The target is the Apple domain of human plasma kallikrein.

Target sequence: CHSKIYPGVDFGGEELNVTFVKGVNVCQETCTKMIRCQFFTYSLLPEDCKEEKCKCFLRLSMDGSPTRIAYGTQGSSGYSLRLC

Starting minibinder sequence: GRRDDLREVAGLRREARRAPGLPARRREFAYHDIFYDLVQVLRRARRERAVSPGLLRAVVSVARAIRREQPGVAAVESHVEHIERLARRLAAQ

In silico complex, binder last:
């Protein structure tokens, strides 16, 4: 499966949920366990983090690909491991 | 260095040419990786003050080739727009 994490990249799409988790790998696991989640962004922006947990944006789109890609962001993005 | 950067972009072009032979989902992942690496090449070249018109043309050429293979795909268009904007900015330096 495609487990690669893309530092400094934001994967845009429709928001399914936003949860606070402790690490990008936990964010990927959360997306993987959520049947509709296709890709995610884990934010490291100070305003998105509290007590070592940061926002995990769980997303989807019509074709399963991000609809907008941003570079130079504080965070990391990746795909659900279910999409193998 | 500059020569190493051009060599890397040539490799990415070869990967882009091979991608149509992959299953659809694997193809999408391959294109995303190529775009990501193209952006990293440009960012590294800027940091190392090794940007050249040849490098910029090579990077944009690969990005546009992928767009031609994937017309109407939002993620692809987003990558290409970013790369073209970055290349234009670097060319003005």
């Amino acid at each position: 499966c495609h487990s690669k994490i893309y530092p400094g990249v934001d994967f845009g799409g429709e928001e399914l949920n936003v949860t606070f988790v402790k690490g990008v790998n936990v964010c990927q696991e959360t997306c993987t366990k959520m049947i509709r989640c296709q890709f995610f962004t884990y934010s490291l922006l100070p305003e998105d983090c509290k007590e070592e947990k940061c926002k995990c944006f769980l997303r989807l789109s019509m074709d399963g690909s991000p609809t907008r890609i941003a570079y130079g962001t504080q965070g990391s993005s990746g795909y659900s491991l279910r999409l193998c | 260095g500059r020569r190493d950067d051009l060599r890397e972009v040539a490799g990415l072009r070869r990967e882009a040419r091979r991608a149509p032979g992959l299953p659809a989902r694997r193809r999408e992942f391959a294109y995303h990786d190529i775009f990501y690496d193209l952006v990293q090449v440009l960012r590294r070249a800027r940091r190392e003050r090794a940007v050249s018109p040849g490098l910029l043309r090579a990077v944009v050429s690969v990005a546009r080739a992928i767009r031609r293979e994937q017309p109407g795909v939002a993620a692809v268009e987003s990558h290409v727009e970013h790369i073209e904007r970055l290349a234009r900015r670097l060319a003005a330096q």

All structures and effects on binding described here are computed predictions, and none is a laboratory measurement.

## Trial 1

What do R47E, S61R, S78H and H79S do to the starting binder?

They are predicted to diminish binding. In helix 4, S78 and H79 both rest against the target's I69, and neither replacement does. H78 hydrogen-bonds to the backbone of target T67 instead, while S79 keeps the bond to target Y71. Uncovering I69 may contribute, though positions 47 and 61, away from the interface, could also matter.

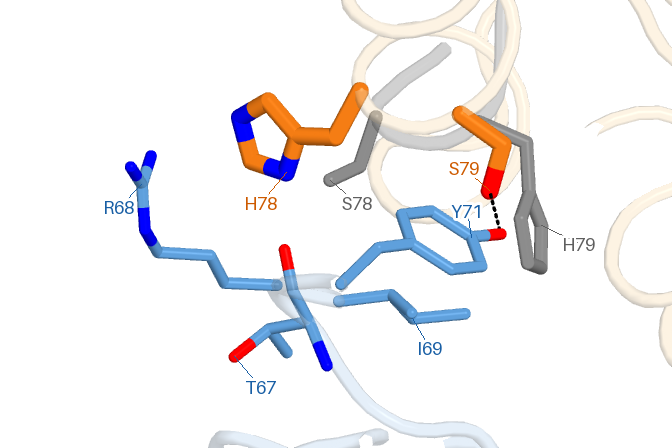
S78H and H79S are shown with old side chains in gray, new ones in orange, and target T67, R68, I69 and Y71 in blue. Each close-up shows one of several predicted models, with close polar atoms joined by dashes; the text counts only contacts that most of the models share.

## Trial 2

How does the starting design fare with F29E, H32Q, D33S and A75D?

Predicted binding is much weaker, with no reliable placement of the binder. The substitutions remove the F29 ring from target H2 and Y79, the H32 ring from target Y6 and F11, and the salt bridge between D33 and target K4. Any of these losses could be responsible.

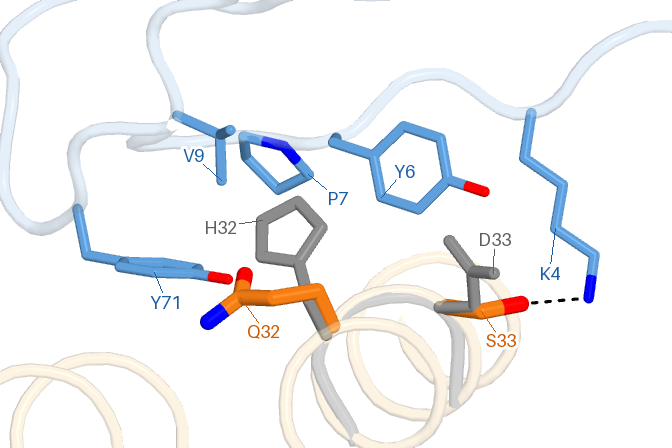
H32Q and D33S appear near target K4, Y6 and V9, with the old binder overlaid on the new placement.

## Trial 3

What happens with E28I, H32K, D33V and A75H?

This set is expected to reduce affinity sharply, and the new contacts are too uncertain to read. Isoleucine cannot reproduce the hydrogen bond from E28 to target S65, and valine has no charge to pair with target K4, so lost polar contacts are a plausible cause.

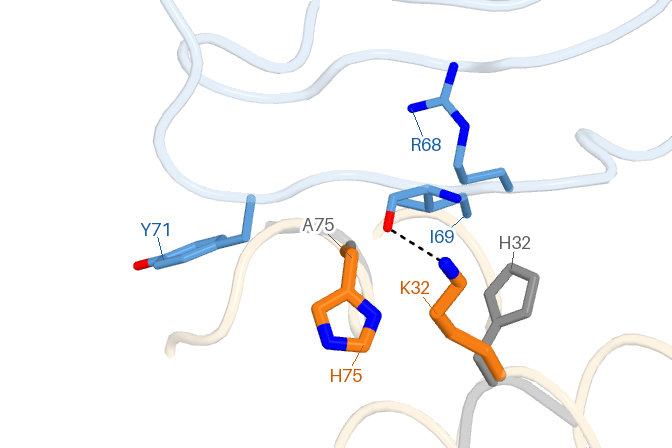
H32K and A75H are drawn with target R68, I69 and Y71, the old binder superimposed on the new placement.

## Trial 4

Where do E28Q, F29S, D33Y and H82Y leave the design?

It scores far below the start, and how it sits on the target is unresolved. Serine offers little to replace the F29 ring against target H2 and Y79, while Y33 puts a bulky, neutral group where an acid meets target K4. The individual effects cannot be separated.

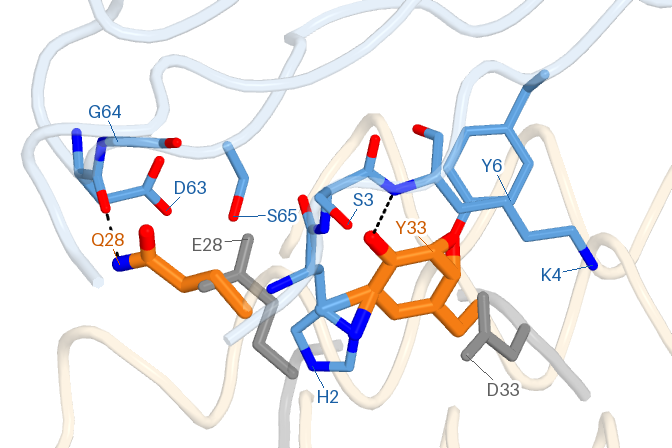
D33Y and E28Q are shown with target H2, K4, Y6 and S65.

## Trial 5

How do E28F, D37Q and A45S affect binding?

They are predicted to diminish it. F28 lies against target S65 and Y79 but gives up the hydrogen bond to S65, and the binder's D33 loses its bond to target Y6. Q37 only grazes target K4, and S45 has no lasting contact. The added ring apparently does not repay the lost hydrogen bonds.

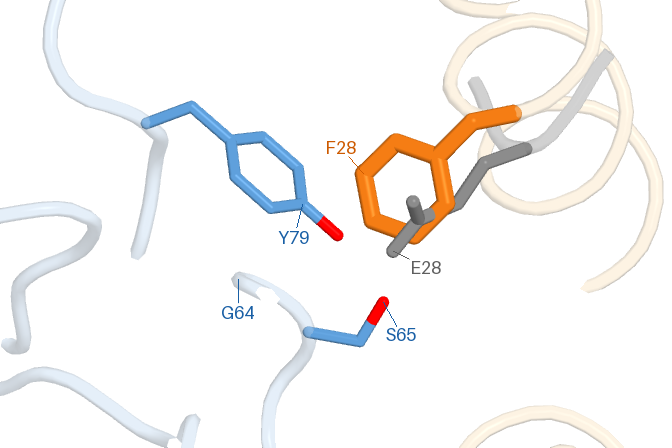
E28F is shown beside target G64, S65 and Y79.

## Trial 6

What follows from F29T, Y36E and S78Y?

The combination is predicted to be severely damaging, leaving no dependable binding arrangement. In the starting design, Y36 covers target Y6 and V9 and hydrogen-bonds to the backbone of target P7. Glutamate probably suits that largely nonpolar patch poorly, although shrinking position 29 or enlarging position 78 may also hurt.

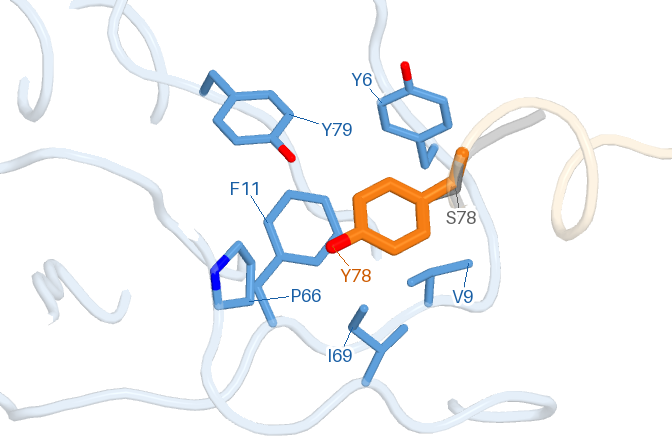
S78Y appears with target Y6, F11 and I69, with the old binder laid over the new placement.

## Trial 7

What is the effect of R26Q, H32V, A74S and H82Y?

They are predicted to boost binding greatly, and all four carry forward into the best design so far. V32 still touches target Y6, S74 target T67, and Y82 target Y71, while Q26 stays peripheral. The binder's E28 gains a hydrogen bond and close contact with target Y79. Nonpolar valine may suit the Y6 ring, and tyrosine may offer Y71 a broader aromatic surface, but neither effect is isolated.

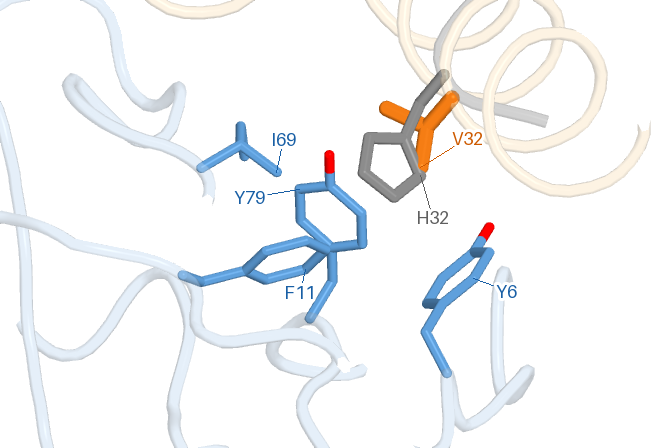
H32V is shown among target Y6, F11, I69 and Y79.

## Trial 8

How does this new design respond to R25M, Y36F and A75F?

Its predicted binding is weaker. M25 loses the hydrogen bond to the backbone of target G64. F36 stays against target Y6 and V9 but lacks the hydroxyl that bonds to target P7, and the binder's E28 lets go of target Y79. New contacts from F75 to target S65, P66 and I69 seem insufficient to compensate.

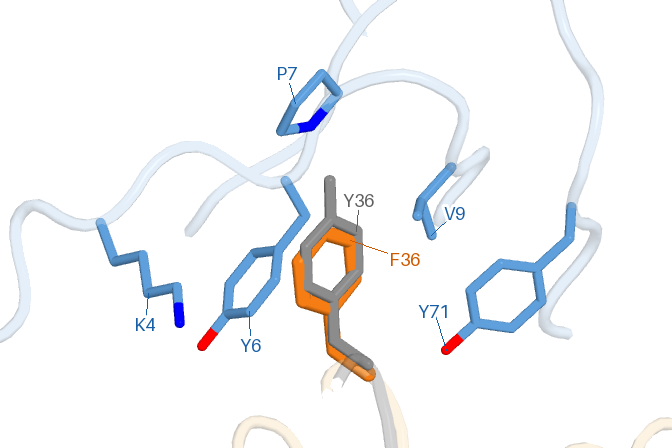
Y36F is drawn with target Y6, P7 and V9.

## Trial 9

What comes of E28F, Y31I, E48Q and S78H?

The result scores far below the best design so far. F28 remains against target S65 and Y79 but hydrogen-bonds to neither, suggesting that these hydroxyls prefer a polar partner. Position 78 shifts from target I69 to T67 and R68, and the binder's positions 31 and 48 stay off the interface.

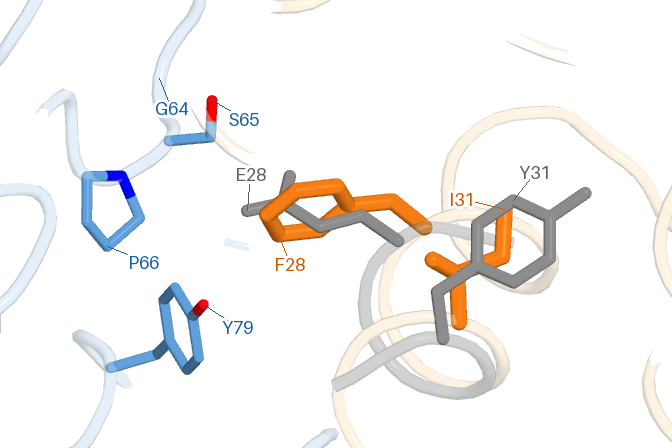
E28F and Y31I are shown with target S65, P66 and Y79.

## Trial 10

Do E28Q, V32Q, R43Y and S74A change predicted binding?

They probably weaken it, though the outcome is uncertain. Q28 keeps the hydrogen bond to target S65 but loses the one to target Y79, which may outweigh Q32 reaching target F11. Positions 43 and 74 keep their previous contacts.

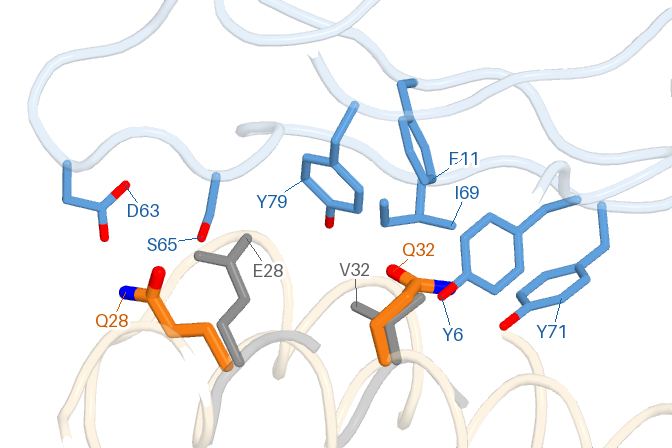
V32Q and E28Q appear with target Y6, F11, S65 and Y79.

## Trial 11

What do Q26A, D33Q, V39Y and R43Q bring?

They are expected to reduce affinity greatly, and the binder cannot be placed with confidence. Positions 26 and 43 have only glancing contacts to lose. Likelier causes are D33Q, which removes the charge facing target K4, and V39Y, which may crowd target Y71.

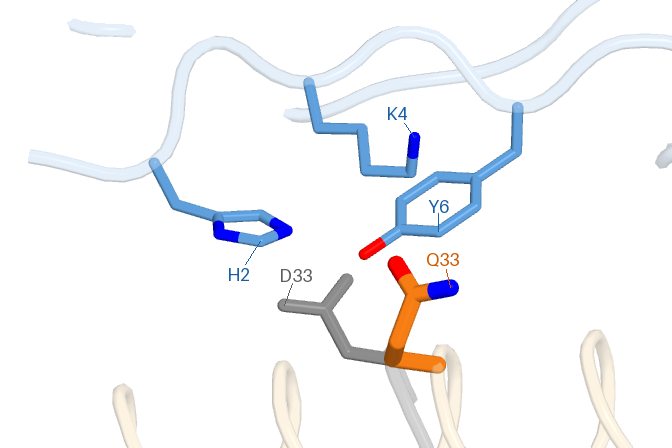
D33Q is shown with target H2, K4 and Y6.

## Trial 12

How do V32I, Y36V, R43Y and A75F compare with the best design so far?

They score far below it and yield no trustworthy complex. Valine at 36 is probably too short to span target Y6 and V9, and its side chain cannot hydrogen-bond to target P7. The other substitutions may share the blame.

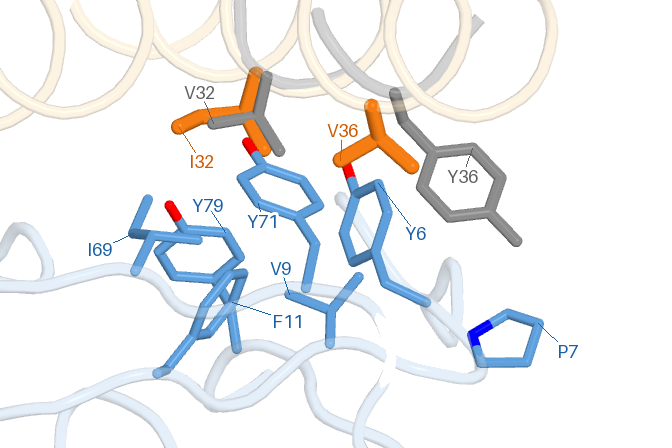
Y36V and V32I are drawn near target Y6, P7, V9 and F11.

## Trial 13

What happens with I34V, R43Y and S74A?

They are expected to enhance affinity, and all three join the best design so far. The contacts do not explain why: V34 has no stable contact with the target, Y43 only brushes target Y71 and G72, and A74, restored from the start, touches target T67 just as serine does.

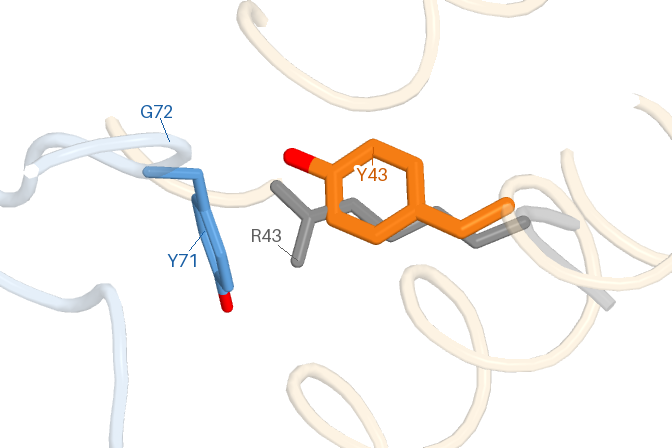
R43Y is shown beside target Y71 and G72.

## Trial 14

How does the updated design take E28R, V32Q, Q70E and R85E?

These substitutions are predicted to be damaging. R28 hydrogen-bonds to target S65 and the backbone of target D63, but not to target Y79. As in trial 10, Q32 adds contact with target F11 without a net benefit, so the missing bond or the more polar residue at 32 may be at fault. The binder's positions 70 and 85 lie outside the interface.

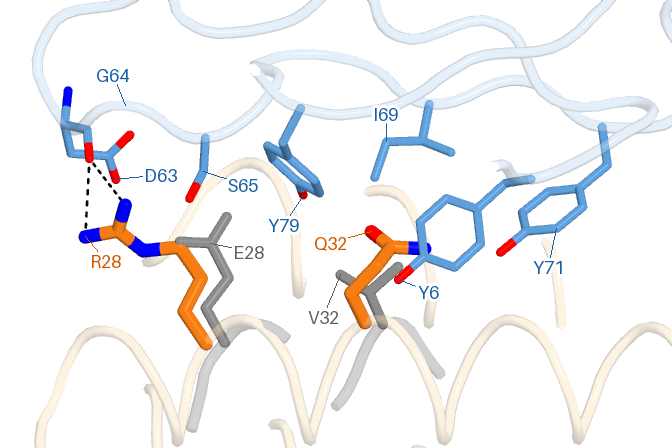
V32Q and E28R appear with target Y6, D63, S65 and Y79.

## Trial 15

What results from D33W, Y36F, V39M and Y82R?

Predicted binding is far weaker, and the binder's position becomes uncertain. The set removes the acid that engages target K4 and Y6 and the hydroxyl that reaches target P7, while altering two neighbours of target Y71. Several anchors probably fail together.

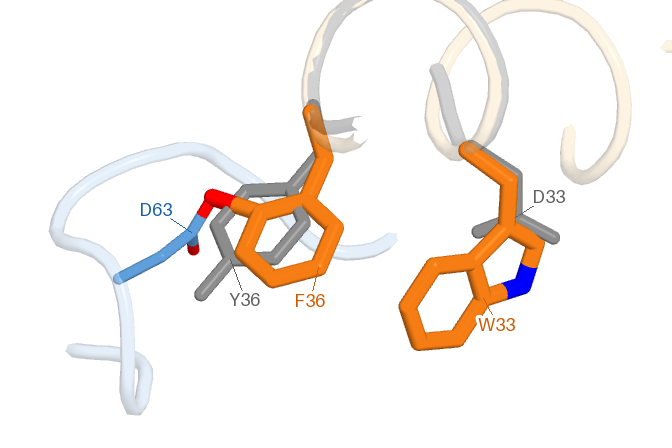
Y36F and D33W are shown with target D63, the old binder overlaid on the new placement.

## Trial 16

Where do A16F, V32I, S78H and Y82H lead?

They are predicted to diminish binding markedly. H78 exchanges serine's contacts with target I69 for a bond to the backbone of target T67, and H82 offers target Y71 a smaller ring. I32 still meets target Y6, and F16 is off the interface. The binder's R25 and E28 also lose hydrogen bonds to target G64 and Y79, respectively, so the cost may be spread widely.

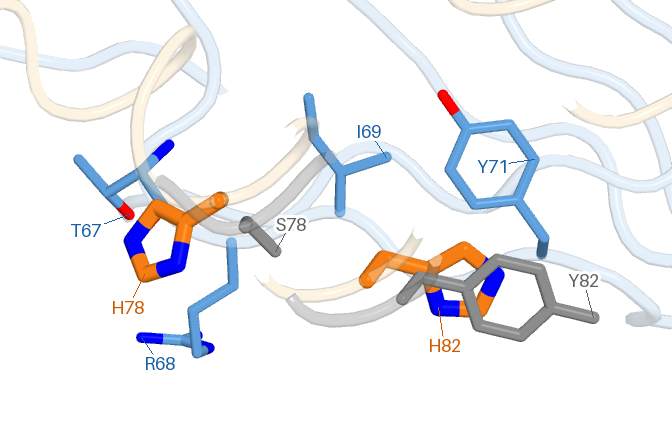
S78H and Y82H are drawn with target T67, R68, I69 and Y71.

## Trial 17

What is the effect of D5F, V41I, S78H and H79S?

They are predicted to be advantageous, and all four enter the best design so far. H78 leans on target R68, and S79 preserves the hydrogen bond to target Y71. Both leave target I69, but the binder's A75 now settles against it, a gain absent when the same pair appears in trial 1. That may explain the different outcomes, although the intervening substitutions could contribute, as could F5 and I41, which make no lasting target contact.

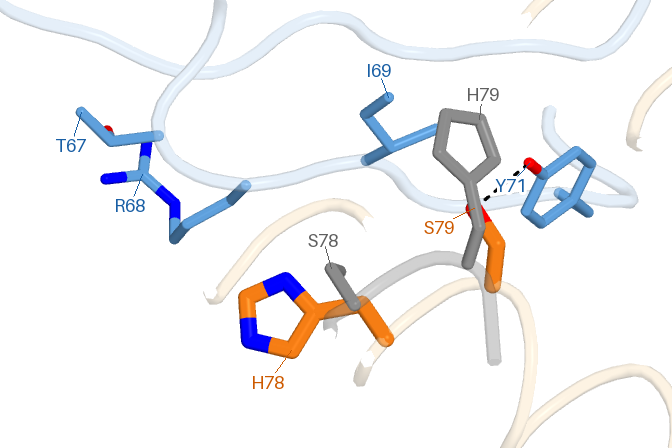
H79S and S78H are shown with target T67, R68, I69 and Y71.

## Trial 18

How does this design fare with E28T, F29Y, D37E and Y82I?

It is expected to lose a great deal of affinity. The shorter T28 reaches target S65 but not Y79, and the binder's A75 leaves target I69. Y29 and I82 keep the same partners, though perhaps with a poorer fit. A new salt bridge from E37 to target K4 does not rescue the set.

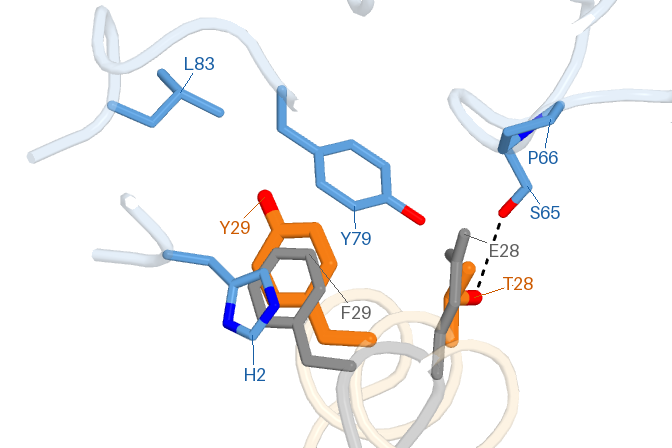
F29Y and E28T appear with target H2, S65 and Y79.

## Trial 19

What do D33L, Y43V and A75W do?

They are predicted to diminish binding. L33 touches target K4 but forms neither the salt bridge to it nor the hydrogen bond to target Y6, and V43 loses a faint contact with target Y71 and G72. W75 spreads over target R68 and I69, but this extra surface seems not to replace the polar contacts.

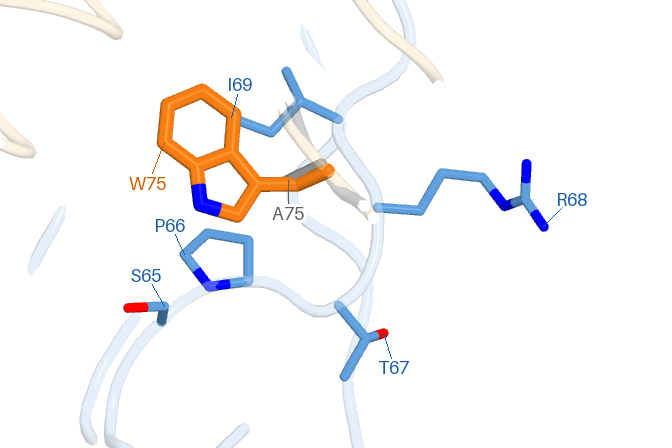
A75W is shown with target P66, T67, R68 and I69.

## The resulting design

The best design overall comes from trial 17, and its predicted binding is far stronger than that of the start. It carries D5F, R26Q, H32V, I34V, V41I, R43Y, S78H, H79S and H82Y.

Final sequence: GRRDFLREVAGLRREARRAPGLPARQREFAYVDVFYDLVQILYRARRERAVSPGLLRAVVSVARAIRREQPGVAAVEHSVEYIERLARRLAAQ

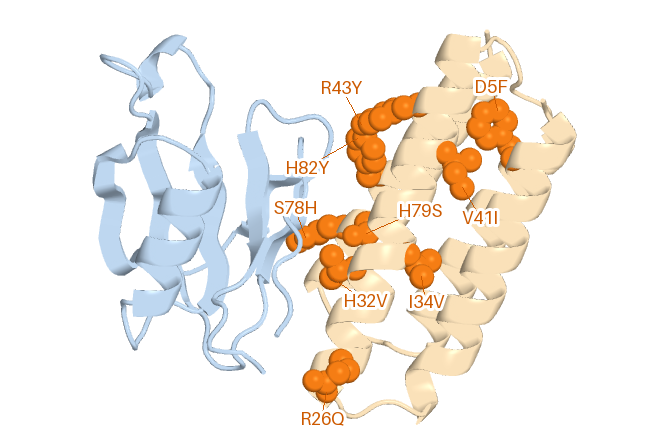
The whole final complex shows the target in pale blue and the binder in pale orange, with side chains that differ from the start as orange spheres.

## What does this target want from a binder?

The predictions favor an interface carried by helices 2 and 4, although each preference is inferred from substitutions made in groups. On helix 2, they favor two acids: E28 to hydrogen-bond with target S65 and Y79, and D33 to engage target K4 and Y6. They also favor two rings: F29 against target H2 and Y79, and Y36 over target Y6 and V9, with its hydroxyl available to the backbone of target P7. Compact valines at 32 and 39 meet target Y6 and Y71, and R25 bonds to the backbone of target G64.

On helix 4, the predictions favor tyrosine at 82 and a hydrogen-bonding side chain at 79, both facing target Y71. Histidine at 78 is part of a gain only when S79 accompanies it and A75 covers target I69.

The predictions argue against replacing E28, F29, D33 or Y36, since every set that does so scores lower, or probably lower. In particular, they disfavor trading the salt bridge or hydrogen bonds at these positions for more hydrophobic bulk.